Biochemist: The target is an AMP-binding protein from Chitinophaga sp. GbtcB8, possibly a single domain of it: MLTYRQLDEHANRLAHYLQTKYSVGNGVLVGIFQERSEWQVISILGIMKAGAAYVPVDPAYPQERIRYILSDSDLRVLLDEAALSQFREELADYPVTALPRTLQPD

The starting binder is a nanobody: EVQLQASGGGLVQAGGSLRLSCAASRSIPNTILEGWYRQAPGKQRELVASIDMLGETNYPDSVKGRFAISRDNAENTVYLQMNSLKPEDTAVYYCNTVLLRGTEFWGQGTQVTVSS

Folding the sequences together gives this model.
């Protein structure tokens, strides 16, 4: 079980990852395509910290609903398991500190 | 760096079978569609099989019932099982991967030759 501090640190690192890899920021939508876990919570927090909005794409949804969301939502990136794996492999490359104010909404 | 490596082509008698492999160098974030295409001399490249991120497959009538696409996520590999091969299946076969935002990766072709 992760502490609140550990969740916050991972979410800050994920926000940097999203900014660096995918130019995520204000006005951007990021999908979450994951089974339920603490990484889903980290993903929600990281997307918000990057100034973006998240779109849930639950693997348990009917497949046609998933296809509709993916085709209709104009997502910049989908945080799927492959993206999480890449992030975890590069975790130490990203700061645990919050993003600079100029990259966050007021 | 992601690269796709297609393999498994060769010479086979009509009625025979081949299994093509398309291995990615690593898992690729945001993959939504994977496919096999073929191109015979003087013809346009055509889709012969696709599989989406949810496992739904699609085949043109010319190969339906004879070809089967499958995916092994643990090996980052997509397969094309080709059965009941015909001389008209002779072509260079290419695999591809399509990402959420439309980016495509293509493998090098692998030659399939079906003799009568």

How does it sit, numbering each chain sequentially?

Structural biologist: The structures and binding outcomes here are all computed, not measured. In CDR1, Pro29 rests on the target's helical Ala82, Ala83 and Gln86, while Asn30 hydrogen-bonds to target Leu78 and Asp80. In CDR2, Met53 and Leu54 cover a patch around target Phe33, and Asp52 and Glu56 form salt bridges with target Arg67. In CDR3, Leu100 lies against target Leu75, Val77 and Leu78, and Arg101 pairs with target Asp74.

Biochemist: How do you rate Leu54→Thr as a change to the binder?

Structural biologist: Neutral, most likely, so the starting design remains the parent. Leucine touches target Phe33, Gln63, Ile66 and Arg67. The shorter threonine keeps Gln63 and Ile66, hydrogen-bonding to the former, so this site seems to tolerate some polarity.

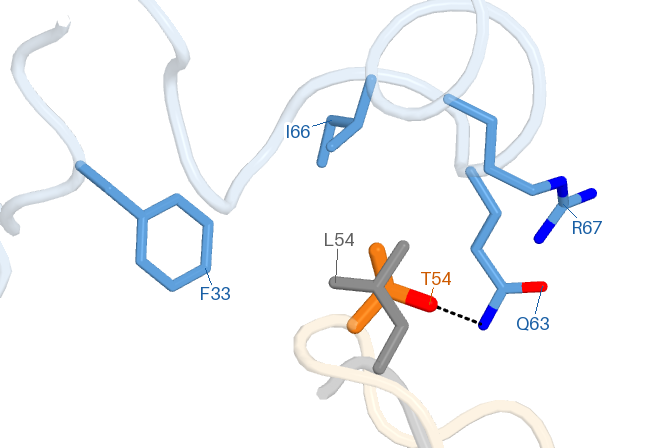
Leu54→Thr near target Phe33, Gln63 and Ile66, with the old side chain gray, the new one orange and target residues blue. These views use one predicted model apiece and draw its polar contacts as dashes; the text counts only contacts that most of the models share.

Biochemist: Should I expect Ser27→Tyr + Asn30→Met to leave binding intact, or alter it?

Structural biologist: Expect it to be far worse, with no reliable placement of the binder. Ser27 only grazes target Ala82, whereas Asn30 makes a hydrogen bond to the target's Leu78 backbone that methionine cannot reproduce. That loss is a plausible cause, though the changes aren't separated.

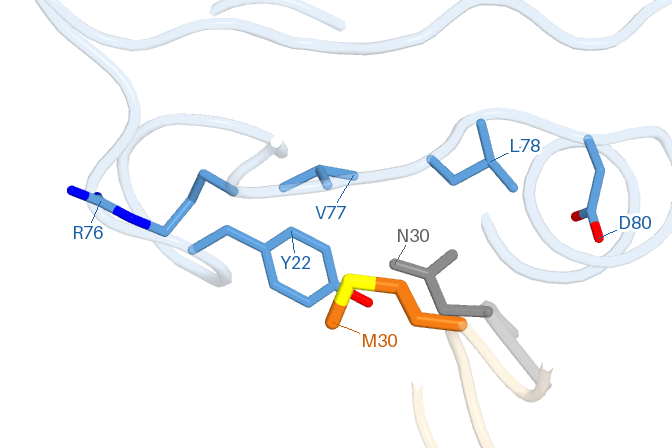
Asn30→Met near target Val77, Leu78 and Asp80.

Biochemist: Does Leu54→Tyr reduce the binder's hold?

Structural biologist: Yes, the predicted hold is greatly reduced. Tyrosine still meets target Gln63 and Ile66, but loses Phe33, Arg67 and the backbone hydrogen bond to Gln63. Binder Leu100 also leaves target Leu75, suggesting that the bulky ring shifts the whole fit.

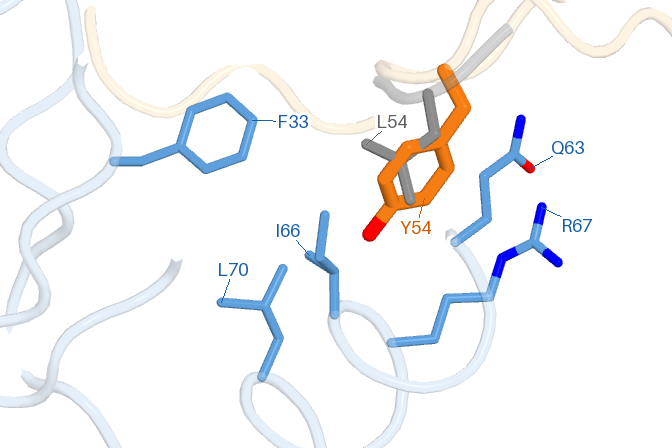
Leu54→Tyr near target Phe33, Gln63, Ile66 and Arg67.

Biochemist: Does Pro29→Lys + Glu56→Trp leave binding intact?

Structural biologist: No, it severely impairs predicted binding, and the pose becomes uncertain. The mutant gives up both the proline against target Ala82 and Ala83 and the glutamate paired with target Arg67. This pair alone can't tell us which matters.

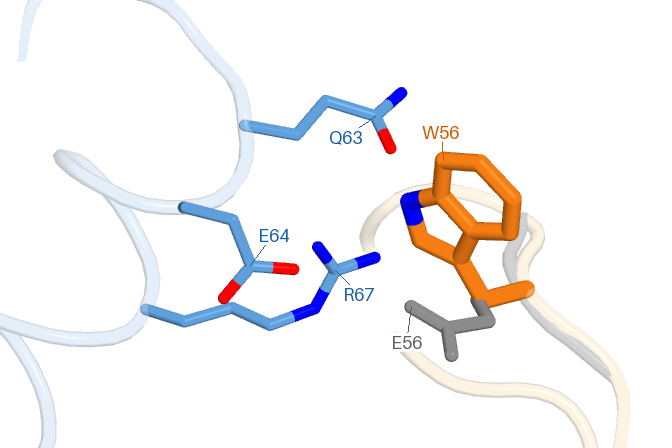
Glu56→Trp, overlaid on the parent's pose, near target Gln63, Glu64 and Arg67.

Biochemist: Is Ile28→Val + Leu54→Glu an upgrade?

Structural biologist: No, a predicted downgrade. Either residue at 28 just brushes target Ala82, and Glu54 retains only target Ile66. Binder Asp52 and Glu56 exchange their salt bridges to target Arg67 for contacts with Gln63. A charge beside that greasy patch may be costly, but its effect isn't isolated.

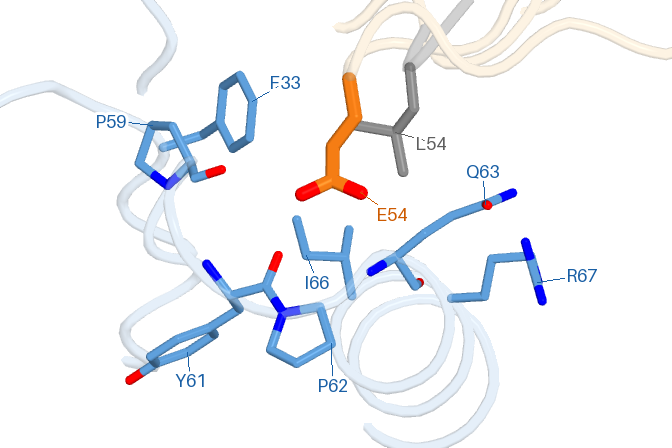
Leu54→Glu near target Phe33, Gln63, Ile66 and Arg67.

Biochemist: How would you rate Leu100→Phe?

Structural biologist: Harmful, the prediction says. The ring keeps target Leu75, Val77 and Leu78 and adds Leu70, while binder Glu56 stops leaning on target Arg67. The contacts don't readily explain the decline; perhaps a rigid, flat ring fits less comfortably.

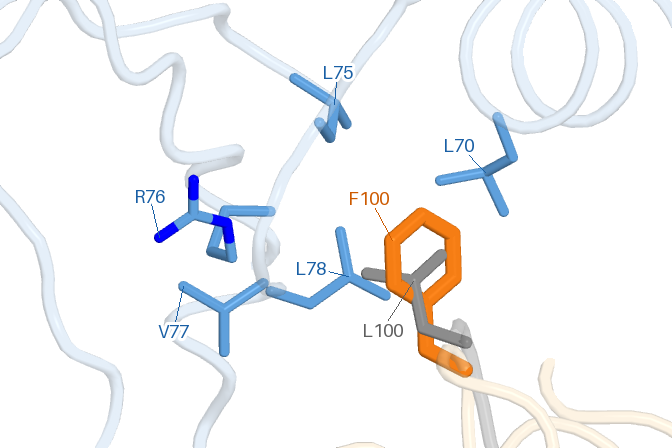
Leu100→Phe among target Leu70, Leu75, Val77 and Leu78.

Biochemist: Should I expect Leu100→Lys to preserve binding, or shift it?

Structural biologist: Expect a large shift for the worse. Lysine hydrogen-bonds to the target backbone at Leu70 and Asp72 but abandons Val77 and Leu78, and binder Arg101 loses its bond to target Leu75. The polar gains apparently don't repay the lost hydrophobic contact.

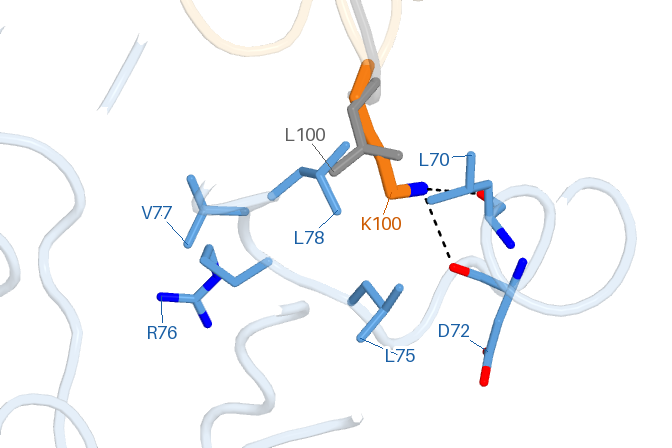
Leu100→Lys near target Leu70, Asp72 and Leu75.

Biochemist: Does Pro29→Lys alone loosen the hold?

Structural biologist: Yes, the modelled hold is much weaker, with no dependable pose. So this change suffices for a large loss without Trp56. Compact proline probably suits the small alanines on the target helix, and may also brace CDR1.

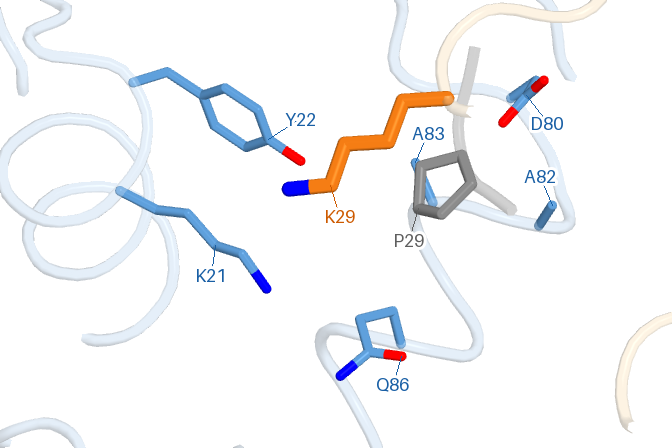
Pro29→Lys near target Ala82, Ala83 and Gln86.

Biochemist: Does Leu100→Glu leave binding intact?

Structural biologist: No, predicted binding is badly impaired, and the binder can't be placed with confidence. Both charges now fare poorly where leucine meets target Leu75, Val77 and Leu78, which points to a need for a nonpolar side chain.

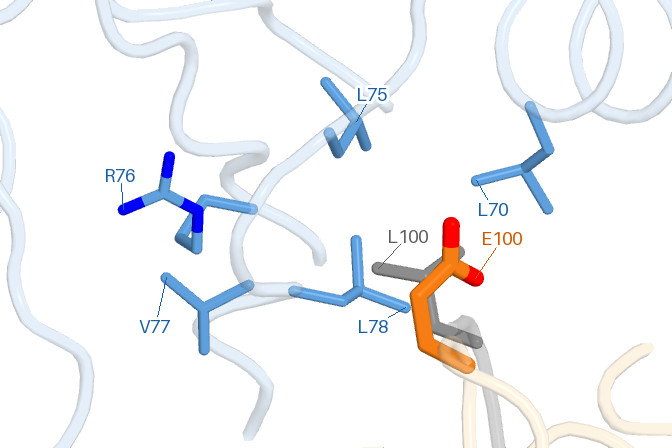
Leu100→Glu near target Leu75, Val77 and Leu78.

Biochemist: Is Leu54→Gln an upgrade?

Structural biologist: Yes, a predicted upgrade, and it becomes the parent. Of leucine's target partners, glutamine keeps Ile66, and it adds hydrogen bonds to the loop backbone at Pro59 and Tyr61. Binder Asp52 and Glu56 switch from target Arg67 to Gln63. That switch also occurs in the Glu54 mutant, so the likelier advantage is the neutral amide, which can donate hydrogen bonds to backbone carbonyls as glutamate cannot.

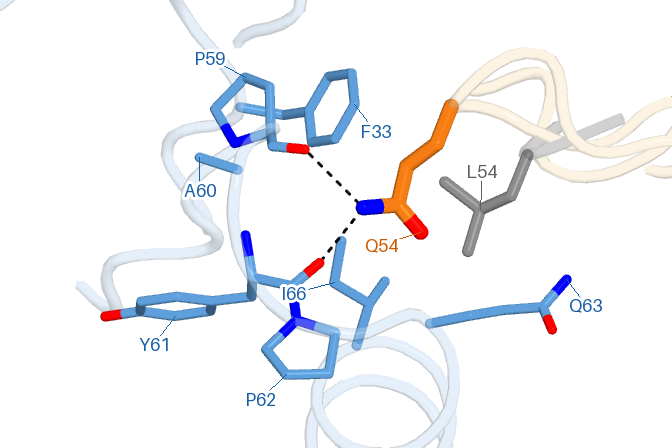
Leu54→Gln near target Pro59, Tyr61 and Ile66.

Biochemist: How do you rate Arg101→Leu on this parent?

Structural biologist: Most likely harmful, by the prediction. Arginine forms a salt bridge with target Asp74 and a hydrogen bond to the Leu75 backbone, while leucine merely skims that loop. Those bonds seem to outweigh any repulsion from nearby target Arg76.

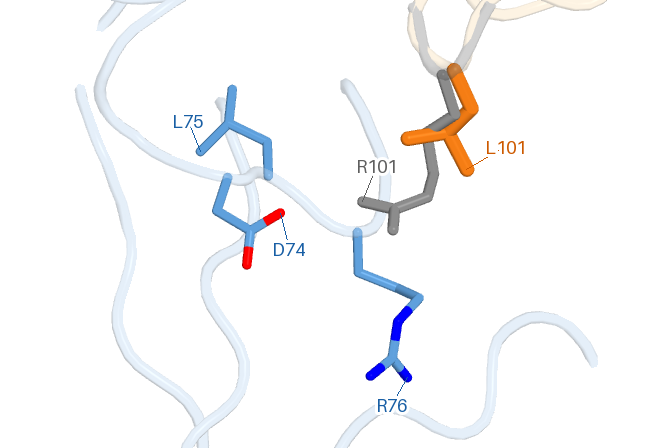
Arg101→Leu near target Asp74, Leu75 and Arg76.

Biochemist: Should I expect Glu56→Tyr + Leu100→Met to leave binding intact, or alter it?

Structural biologist: Expect it to improve; both changes join Gln54 in the new parent. Tyrosine lies against target Gln63, as glutamate does. Leu100 in the outgoing parent touches target Leu75 and Val77, whereas methionine also reaches Leu70 and Leu78. Binder Gln54 gains target Phe33 too. A flexible nonpolar chain may fill the site at 100 better than a ring, but neither change can take sole credit.

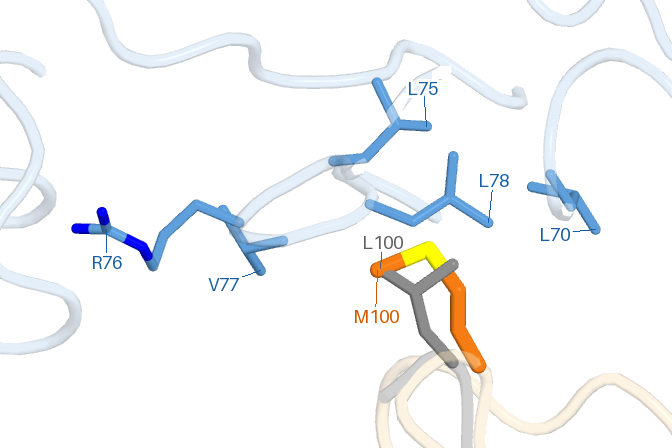
Leu100→Met among target Leu70, Leu75, Val77 and Leu78.

Biochemist: Does Asn30→His + Met100→Ser reduce the hold?

Structural biologist: Yes, the computed hold drops sharply, leaving no trustworthy pose. Histidine may not match asparagine's bond to the target's Leu78 backbone, and serine is probably too small and polar for methionine's hydrophobic site. Either or both could be responsible.

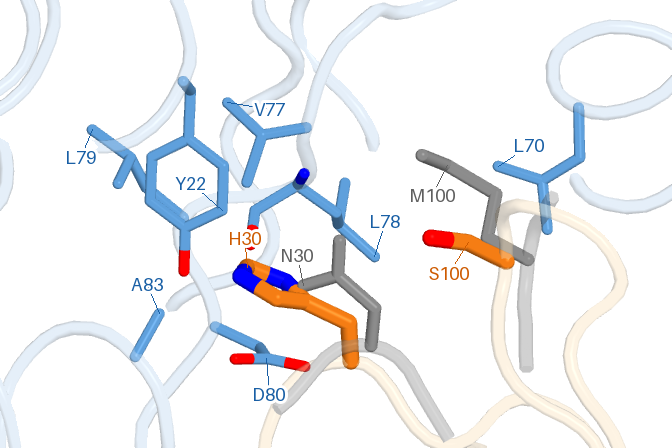
Asn30→His + Met100→Ser, overlaid on the parent's pose, near target Leu70, Val77, Leu78 and Asp80.

Biochemist: Does Gln54→Met leave binding intact?

Structural biologist: No, it impairs predicted binding. Methionine touches target Gln63 and Ile66 but loses Phe33 and the hydrogen bonds to Pro59 and Tyr61. Since the two side chains are similar in size, this supports the amide's importance.

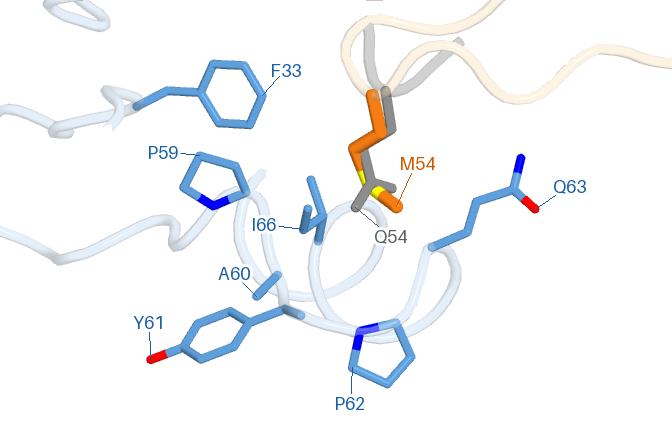
Gln54→Met near target Phe33, Pro59, Tyr61 and Ile66.

Biochemist: Is Tyr56→His an upgrade?

Structural biologist: No, more of a sidegrade in the prediction, so the parent keeps tyrosine. Both rings rest against target Gln63, suggesting that tyrosine's hydroxyl and extra size aren't essential.

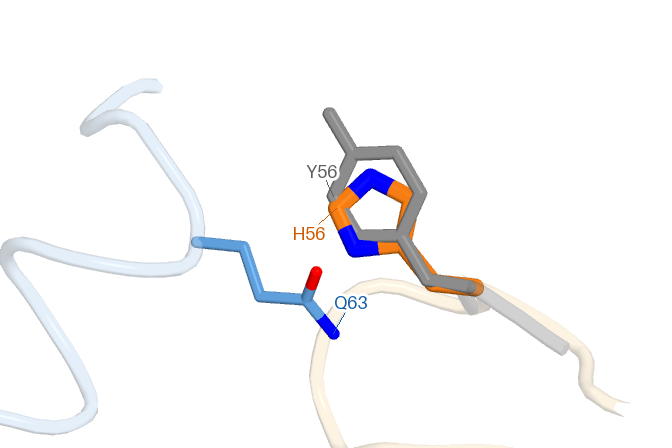
Tyr56→His beside target Gln63.

Biochemist: How would you rate Leu33→Glu in the binder?

Structural biologist: Neutral, most likely, and leucine stays. Neither residue at this CDR1 position makes lasting contact with the target. Binder Arg101 comes near the like-charged target Arg76, with no apparent cost.

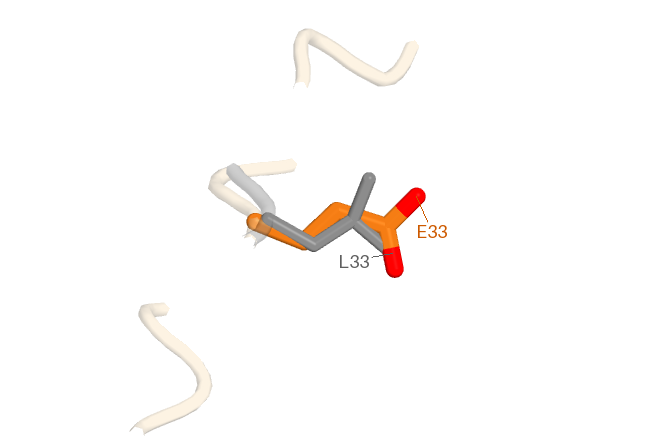
Leu33→Glu, with no target residue close enough to draw.

Biochemist: Which design comes out best overall?

Structural biologist: The one carrying Leu54→Gln + Glu56→Tyr + Leu100→Met, which has a confidently modelled interface and is predicted to bind far better than the start: EVQLQASGGGLVQAGGSLRLSCAASRSIPNTILEGWYRQAPGKQRELVASIDMQGYTNYPDSVKGRFAISRDNAENTVYLQMNSLKPEDTAVYYCNTVLMRGTEFWGQGTQVTVSS

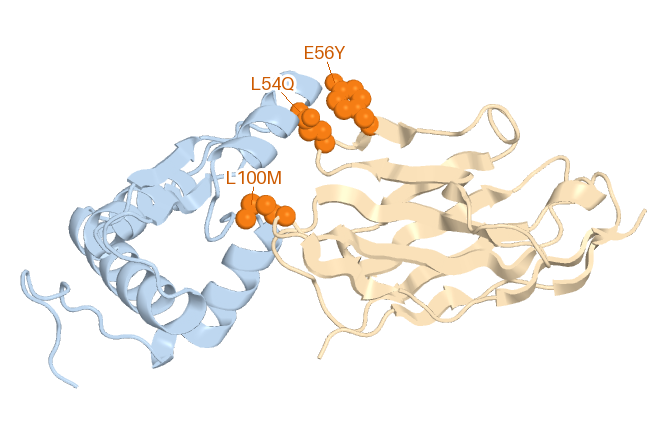
The final complex, with the target pale blue, the binder pale orange, and binder Gln54, Tyr56 and Met100 as orange spheres.

Biochemist: So what does this target want from a binder?

Structural biologist: The predictions favor hydrophobic contact combined with hydrogen bonds to the target's loop backbones. At binder position 54, that means glutamine reaching target Pro59 and Tyr61, beside binder Met53 on target Phe33 and Leu70. At 100, they favor methionine or leucine against the target's Leu70, Leu75, Val77 and Leu78 cluster.

They also favor keeping Pro29 on the target helix, Arg101 paired with target Asp74, and probably Asn30, though it is only changed in pairs. Position 56 accepts tyrosine or histidine. They disfavor aromatic rings at 54 or 100, charge at 100 and possibly 54, and lysine at 29.